# Editing a nanobody against a bacterial nucleotidyltransferase domain-containing protein

The target was a bacterial nucleotidyltransferase domain-containing protein, with this sequence: MNRQDAKSAKKKISKRTPAVREARAIYTAPRSFPWMPITDEKIQQAAQKIANAAHPEKIILFGSFAYGTPTPDSDVDFFVVMKSRKLIRKRMMDLSDILDPRPFPVDIITRTPAELTHRLEIGDCFFKEIVNKGKVLYERRTS

The starting nanobody, numbered sequentially along its chain, was: DVQLQASGGGSVQAGGSLRLSCVASQNIEDINVMGWYRQVPGSQRERVALIAAFYKHYAGSVEGRFTISRDNAKNSIYLQMNNLKPEDSAVYYCRASKYGVYWGQGTQVTVSS

Structure prediction before any mutation:
Amino acid sequence: MNRQDAKSAKKKISKRTPAVREARAIYTAPRSFPWMPITDEKIQQAAQKIANAAHPEKIILFGSFAYGTPTPDSDVDFFVVMKSRKLIRKRMMDLSDILDPRPFPVDIITRTPAELTHRLEIGDCFFKEIVNKGKVLYERRTS
Amino acid sequence: DVQLQASGGGSVQAGGSLRLSCVASQNIEDINVMGWYRQVPGSQRERVALIAAFYKHYAGSVEGRFTISRDNAKNSIYLQMNNLKPEDSAVYYCRASKYGVYWGQGTQVTVSS
């Protein structure tokens, strides 16, 4: 484990004790924000709101809240698999609007089943991580 | 390198069932994405099914009839093929995606009407 400093890929950022100087944590006492604490229940409630409005195939939690250590600056990362004929930017705007006003900082990405399957087939490490390590929050019953 | 050994093909009448197996030479938990493809002579291989830990995908032509699954303890994936049709006749290949793409040898499935 790297003892200092961490950054995630694109815009993901966000971000652990007694070796006195060395372990002066960049994680000071928890900051108090109106949305804190971000609990599993609040995360599930947000996912359900997306599910009710967008009727996706699957919603997967990824990033620090799923398989990392969230910091006070961490966004909750949702991956939404849903069928759509819209451009990806429009899909992301529509999903973001469902959560307005946001209960906590959120980042939403989306792909259709065809788009996701293609990314997995060509070996895309980002999506491989999501579908192998993420936490499934919602899944539509398959036909 | 990942070595894959597919088996379980054979001949069956339409409406019948077969179960294909694919054994990997490495721990399949370390092989993030695996799948089944099929090929009729003169055509490109087509994806039949794909599996990851929390995602499965099926070709529309087989959805509802075929089931892909993993057994980590046996380092295997399977394809349960039910209600087989003559158009399902093909050579079936197991595929793994890890550092690169790896293919097993094919197993023939023949469905007679």

Every structure and binding outcome here came from computation rather than experiment.

1. The first design made two edits to the binder: valine 33 to threonine in CDR1, the first of its three binding loops, and serine 97 to isoleucine in CDR3. Val33 had rested against the target's Leu120 and Lys128, while Ser97 had only grazed those residues and Gly123. Predicted affinity fell far below that of the starting nanobody, which remained the running best. No reliable bound arrangement emerged, so there were no new contacts to read. Threonine may have put a hydroxyl where a nonpolar surface was needed, or isoleucine may have crowded its neighbours, but the two effects could not be separated.

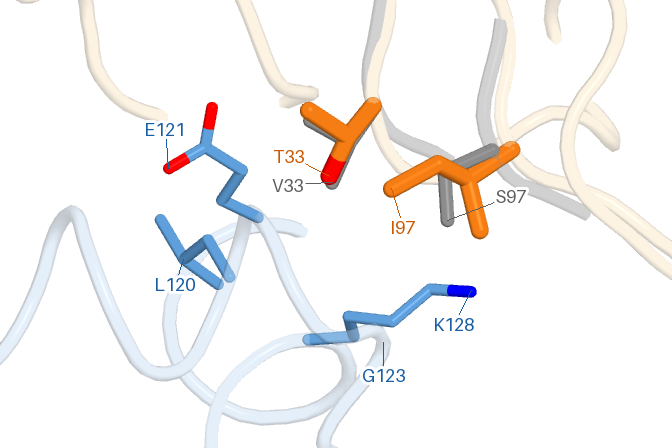
Valine 33 to threonine and serine 97 to isoleucine, with old side chains in gray, new ones in orange, and the target's Leu120, Glu121, Gly123 and Lys128 in blue. In every panel, a dashed line is a polar contact in that particular model; a bond that most other predictions lack is treated as absent in the text.

2. Next came leucine 50 to phenylalanine in CDR2, where the binder's leucine had leaned on Leu120 in a target helix. In terms of predicted binding, this edit made the nanobody far inferior to the running best. The variant could not be placed on the target with confidence. Both side chains are hydrophobic, so the likely trouble was shape: a broad, rigid ring may not have fitted where two leucines met.

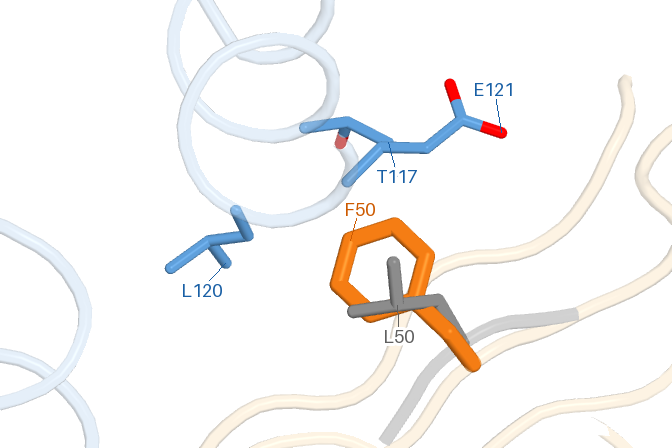
Leucine 50 to phenylalanine, beside the target's Thr117, Leu120 and Glu121.

3. This design paired asparagine 32 to threonine in CDR1 with alanine 52 to asparagine in CDR2. Asn32 had touched the target's Lys128 and made a backbone hydrogen bond to its Asn132, and Ala52 had sat against the target's Val131. Modelled engagement of the target waned sharply, leaving no convincing complex. One plausible reading is that asparagine was too large for the space occupied by alanine's methyl group, although the edit at position 32 could also have contributed.

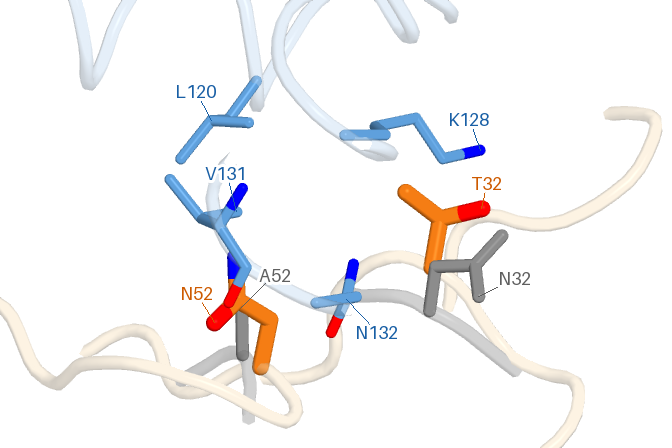
Asparagine 32 to threonine and alanine 52 to asparagine, with the target's Leu120, Lys128, Val131 and Asn132.

4. Two CDR2 edits followed, alanine 52 to glutamine and phenylalanine 54 to tyrosine. Ala52 had contacted only the target's Val131. Phe54 had lain across the target's Val131, Asn132, Lys133 and Val136, with its backbone hydrogen-bonded to Lys58 and Val131. Carrying these edits, the modelled complex appeared much less stable than the running best, and its geometry was uncertain. Glutamine may have overfilled position 52, or tyrosine's added hydroxyl may have lacked a partner.

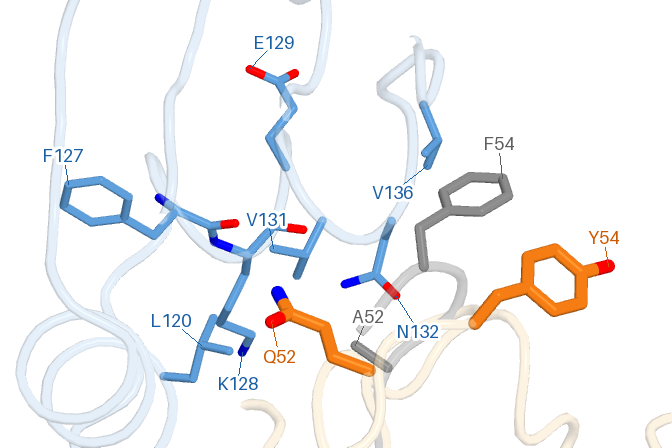
Alanine 52 to glutamine and phenylalanine 54 to tyrosine, near target residues including Lys128, Val131, Asn132 and Val136.

5. Also in CDR2, alanine 52 to valine was combined with tyrosine 55 to phenylalanine. Ala52 had met the target's Val131, while Tyr55 had nestled against its Leu116, Leu120 and Val131 and hydrogen-bonded to its Thr117 and the backbone of Pro113. The pair greatly weakened predicted affinity, and no trustworthy binding mode was found. Phenylalanine keeps the ring but lacks the hydroxyl, and valine adds branching close to the backbone. Lost hydrogen bonds, crowding or both could have been responsible.

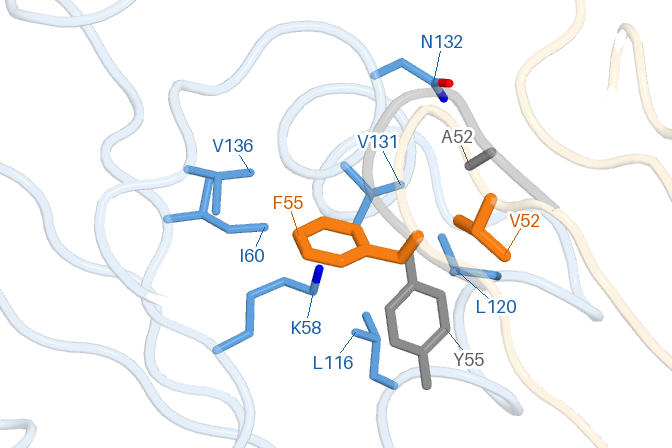
Alanine 52 to valine and tyrosine 55 to phenylalanine, among target residues including Leu116, Leu120 and Val131.

6. A related design joined alanine 52 to threonine with tyrosine 55 to phenylalanine. It again altered the methyl group facing the target's Val131 and the tyrosine bonded to the target's Pro113 and Thr117. Computed affinity decreased steeply relative to the running best, with no dependable structure to inspect. Threonine is about the size of valine but more polar, and that difference brought no rescue. Because both designs also removed the tyrosine hydroxyl, neither isolated the effect of position 52.

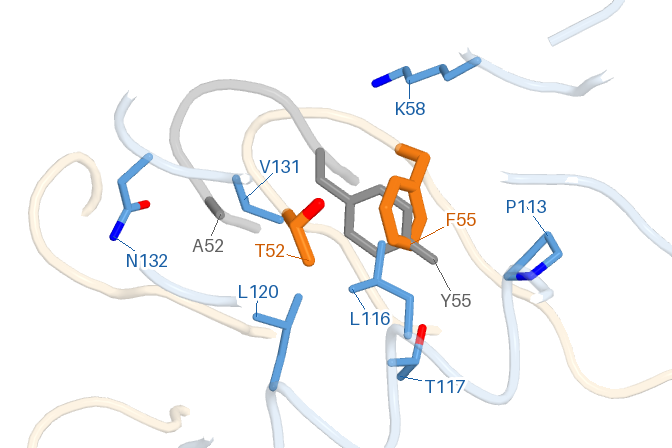
Alanine 52 to threonine and tyrosine 55 to phenylalanine, with target residues including Pro113, Thr117, Leu120 and Val131.

7. The next edit was alanine 53 to methionine, in CDR2. Ala53 had touched the target's Asn132 and formed a backbone hydrogen bond with it. As a binder, the variant was predicted to be far inferior to the running best. Its position on the target was unresolved, so contacts offered no explanation. A long, greasy side chain may simply have been a poor neighbour for the polar amide of that asparagine.

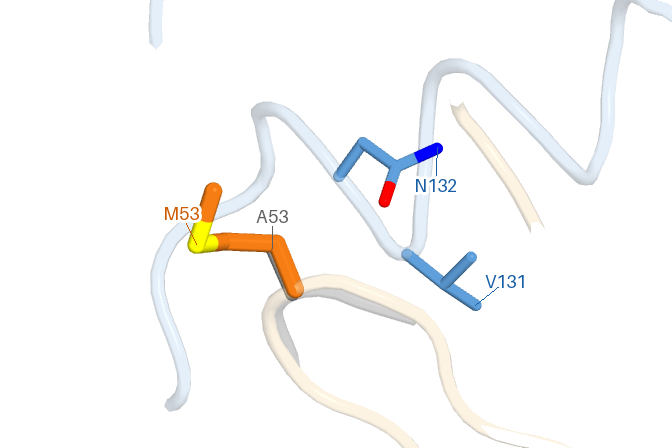
Alanine 53 to methionine, next to the target's Val131 and Asn132.

8. Tyrosine 55 to lysine was then tried alone. This CDR2 tyrosine had set its ring against the target's Leu116, Leu120 and Val131 while hydrogen-bonding to Pro113 and Thr117. Predicted engagement of the target dropped heavily, and no clear bound orientation remained. Lysine probably could not replace the ring's broad contact surface, and burying its positive charge among hydrophobic residues would be costly.

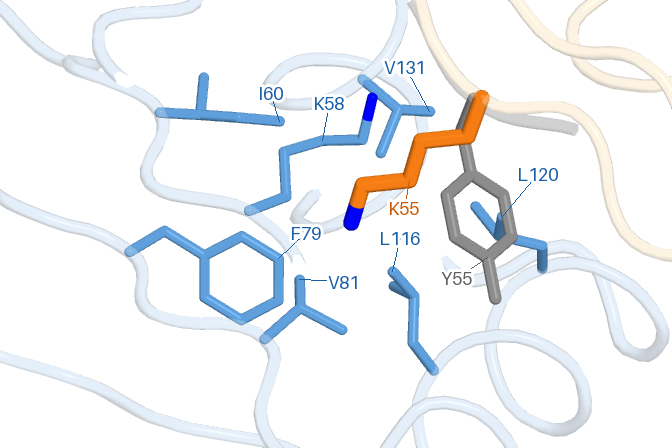
Tyrosine 55 to lysine, amid target residues including Lys58, Ile60, Leu116, Leu120 and Val131.

9. Still working from the starting nanobody, this design combined alanine 53 to glutamine in CDR2 with serine 97 to asparagine in CDR3. Ala53 had contacted the target's Asn132, and Ser97 had only brushed its Leu120, Gly123 and Lys128. With these edits the modelled complex appeared far more stable, and both were carried forward in a new running best. Gln53 kept alanine's contact and backbone hydrogen bond, while Asn97 gained a hydrogen bond to the target's Lys128. The binder's framework residue Tyr37 also settled against the target's Glu121. Asparagine's longer reach toward the lysine was an appealing explanation, though neither edit was tested alone. Position 53 evidently had room for a long side chain, suggesting that methionine's problem had been more than size.

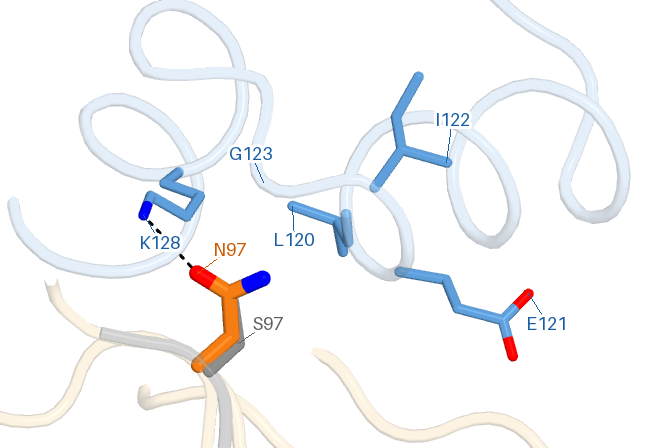
Serine 97 to asparagine, with the target's Leu120, Glu121, Ile122, Gly123 and Lys128.

10. Phenylalanine 54 to leucine and histidine 57 to serine came next, both in CDR2. In the running best, Phe54 had covered the target's Val131, Asn132, Lys133, Gly134 and Val136, and His57 had rested on its Thr117. The pair improved predicted affinity, and this design became the running best. Leu54 preserved the backbone hydrogen bonds to the target's Lys58 and Val131, and now lay against Ile60, Val131, Gly134 and Val136. Ser57 kept the contact with the target's Thr117 and added a hydrogen bond to it, although the binder's Arg47 lost its close packing with the target's Glu121. The gain may have come from leucine's more hydrophobic set of partners, serine's hydrogen bond, or both.

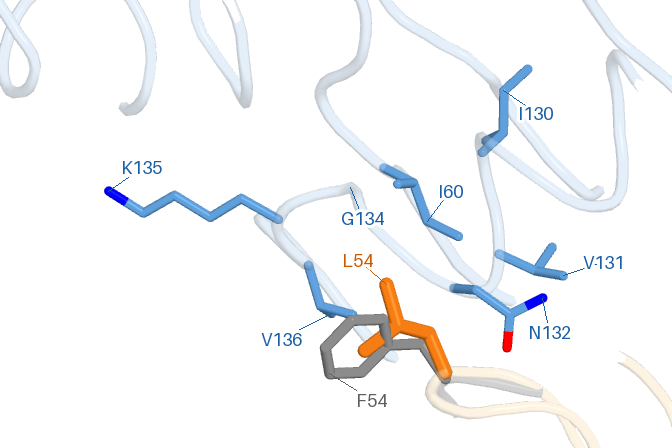
Phenylalanine 54 to leucine, beside target residues including Ile60, Val131, Gly134 and Val136.

11. This design changed leucine 54 to isoleucine in CDR2 and lysine 98 to arginine in CDR3. Leu54 had occupied the target patch formed by Ile60, Val131, Gly134 and Val136, whereas Lys98 had made only glancing contact with the target's Lys128. Predicted affinity decreased relative to the running best, so neither edit was kept. Ile54 retained leucine's partners, and Arg98 found no lasting one. Elsewhere, the binder's Gln53 gained a backbone hydrogen bond with the target's Val131, but Leu50 lost the target's Leu120, and Tyr55 lost its hydrogen bonds to Pro113 and Thr117. Isoleucine branches nearer the backbone than leucine and may have nudged CDR2 out of position, though arginine could not be ruled out.

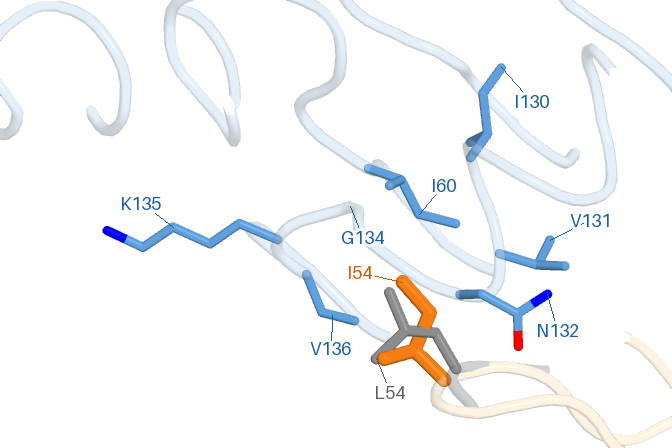
Leucine 54 to isoleucine, with target residues including Ile60, Val131, Gly134 and Val136.

12. Leucine 54 to isoleucine was next paired with tyrosine 55 to methionine. These CDR2 neighbours had shared the target's Val131, with Leu54 extending toward its Ile60 and Val136, and Tyr55 toward its Pro113, Leu116, Thr117 and Leu120. For binding the target, the design was expected to be far inferior to the running best. Ile54 kept leucine's contacts, and Met55 still touched the target's Leu116, Leu120 and Val131, but tyrosine's hydrogen bonds were gone. The binder's Leu50 also came away from the target's Leu120 and Glu121. Hydrophobic contact alone seemed insufficient at position 55, although the isoleucine may have shared the blame.

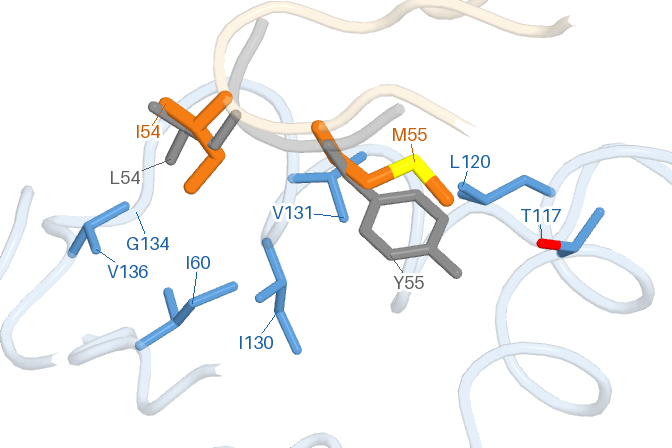
Leucine 54 to isoleucine and tyrosine 55 to methionine, near target residues including Ile60, Thr117, Leu120 and Val131.

13. A single CDR1 edit followed, asparagine 32 to aspartate. Asn32 had lain against the target's Lys128 and made a backbone hydrogen bond to its Asn132. Modelled engagement of the target intensified, and the edit joined the running best. Asp32 kept both interactions and added a salt bridge to that lysine, while the binder's Arg47 regained its packing against the target's Glu121. Aspartate has nearly the shape of asparagine, so it probably supplied a complementary negative charge without disturbing the existing fit.

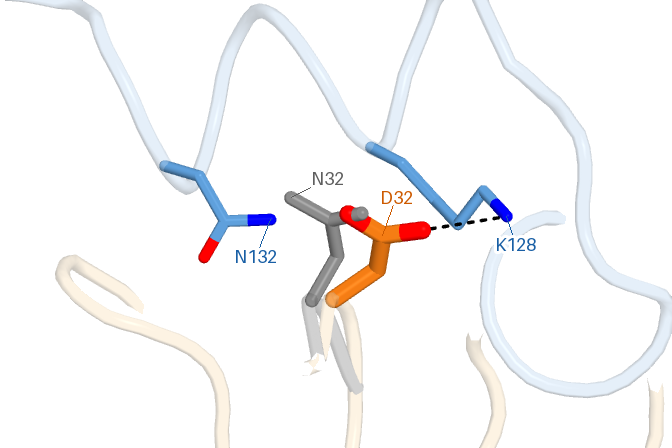
Asparagine 32 to aspartate, beside the target's Lys128 and Asn132.

14. Back in CDR2, leucine 50 to tyrosine was combined with alanine 52 to histidine. Leu50 had been in contact with the target's Leu120 and Glu121, and Ala52 with its Val131. Carrying the two rings, the predicted complex appeared much less stable than the running best, and the nanobody could not be reliably positioned. Crowding was the likely cause, in keeping with the earlier phenylalanine at position 50 and every larger residue tried at position 52.

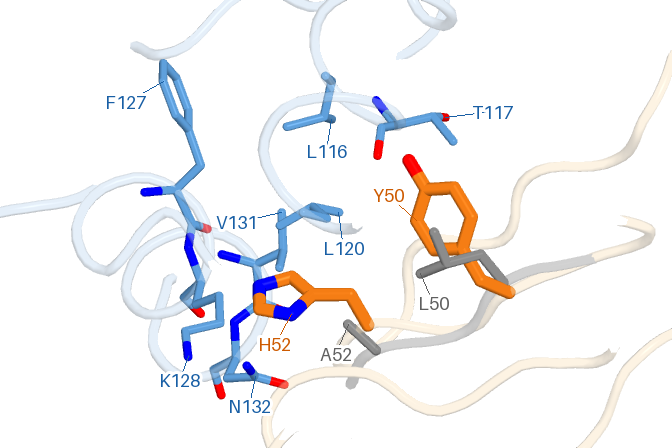
Leucine 50 to tyrosine and alanine 52 to histidine, among target residues including Thr117, Leu120, Phe127 and Val131.

15. This design combined leucine 54 to isoleucine in CDR2 with asparagine 97 to tyrosine in CDR3. Leu54 had sat on the target's Ile60, Val131, Gly134 and Val136, and Asn97 had hydrogen-bonded to its Lys128. The edits greatly weakened predicted affinity and were dropped. Tyr97 lay against the target's Ile122, Gly123 and Lys128 but made no hydrogen bond. Ile54 kept leucine's contacts, yet as in design 11, the binder's Gln53 gained a backbone bond to the target's Val131 while Tyr55 lost its hydrogen bonds. That recurrence pointed to isoleucine shifting the loop, and losing Asn97's bond may have added to the cost.

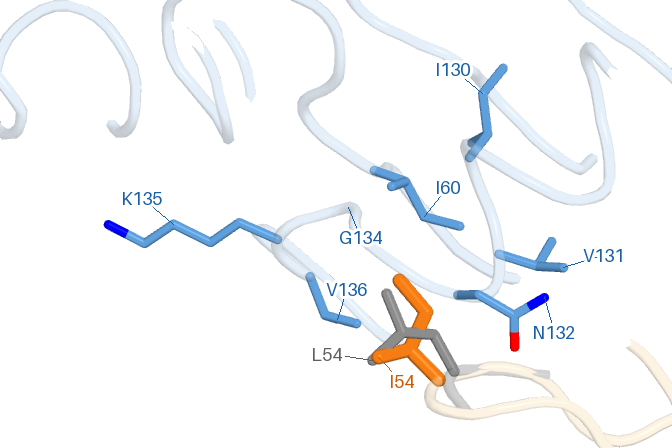
Leucine 54 to isoleucine, alongside target residues including Ile60, Ile130, Val131 and Val136.

The overall best was design 13, which had a confidently modelled interface and was predicted to bind far better than the starting nanobody. It carried asparagine 32 to aspartate, alanine 53 to glutamine, phenylalanine 54 to leucine, histidine 57 to serine and serine 97 to asparagine.

Its sequence was: DVQLQASGGGSVQAGGSLRLSCVASQNIEDIDVMGWYRQVPGSQRERVALIAQLYKSYAGSVEGRFTISRDNAKNSIYLQMNNLKPEDSAVYYCRANKYGVYWGQGTQVTVSS

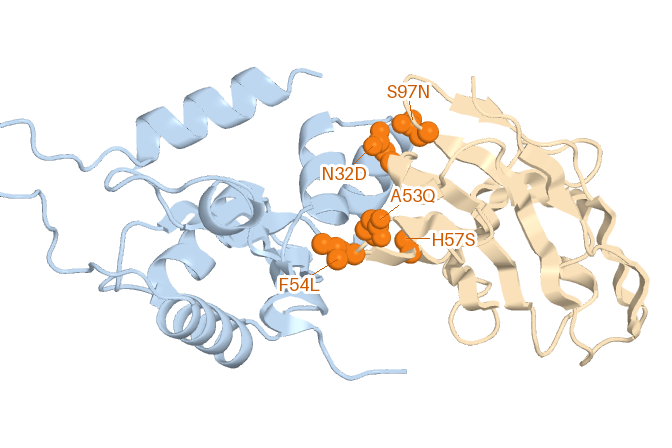
The whole final complex, with the target in pale blue, the binder in pale orange and the side chains that differ from the start as orange spheres.

Against this target, the predictions favored a closely fitted hydrophobic centre supplied mostly by CDR2. The binder's Tyr55 offered both a ring for the target's Leu116, Leu120 and Val131 and a hydroxyl for its Pro113 and Thr117. Around it, the preferred binder residues were valine at 33 and leucine at 50 against the target's Leu120, a small alanine at 52 against its Val131, and leucine at 54 reaching its Ile60 and Val136.

Beyond that centre, the predictions favored well-matched polar groups. The target's Lys128 was met by a negative charge at binder position 32 and an amide at 97, its Asn132 by glutamine at 53, and its Thr117 by serine at 57. The binder's unedited Tyr37, Arg47 and Arg95 held the target's Glu121 through hydrogen bonds and a salt bridge. Of the retained edits, only the aspartate was tested alone.

The clearest things to avoid, each predicted to be very costly as a single edit, were phenylalanine at binder position 50, methionine at 53 and lysine at 55. Paired edits also argued, less directly, against anything larger than alanine at 52, isoleucine at 54, loss of the hydroxyl at 55 and bulky side chains at 97. Overall, the predictions favored keeping the hydrophobic centre compact and adding hydrogen bonds and complementary charge around it.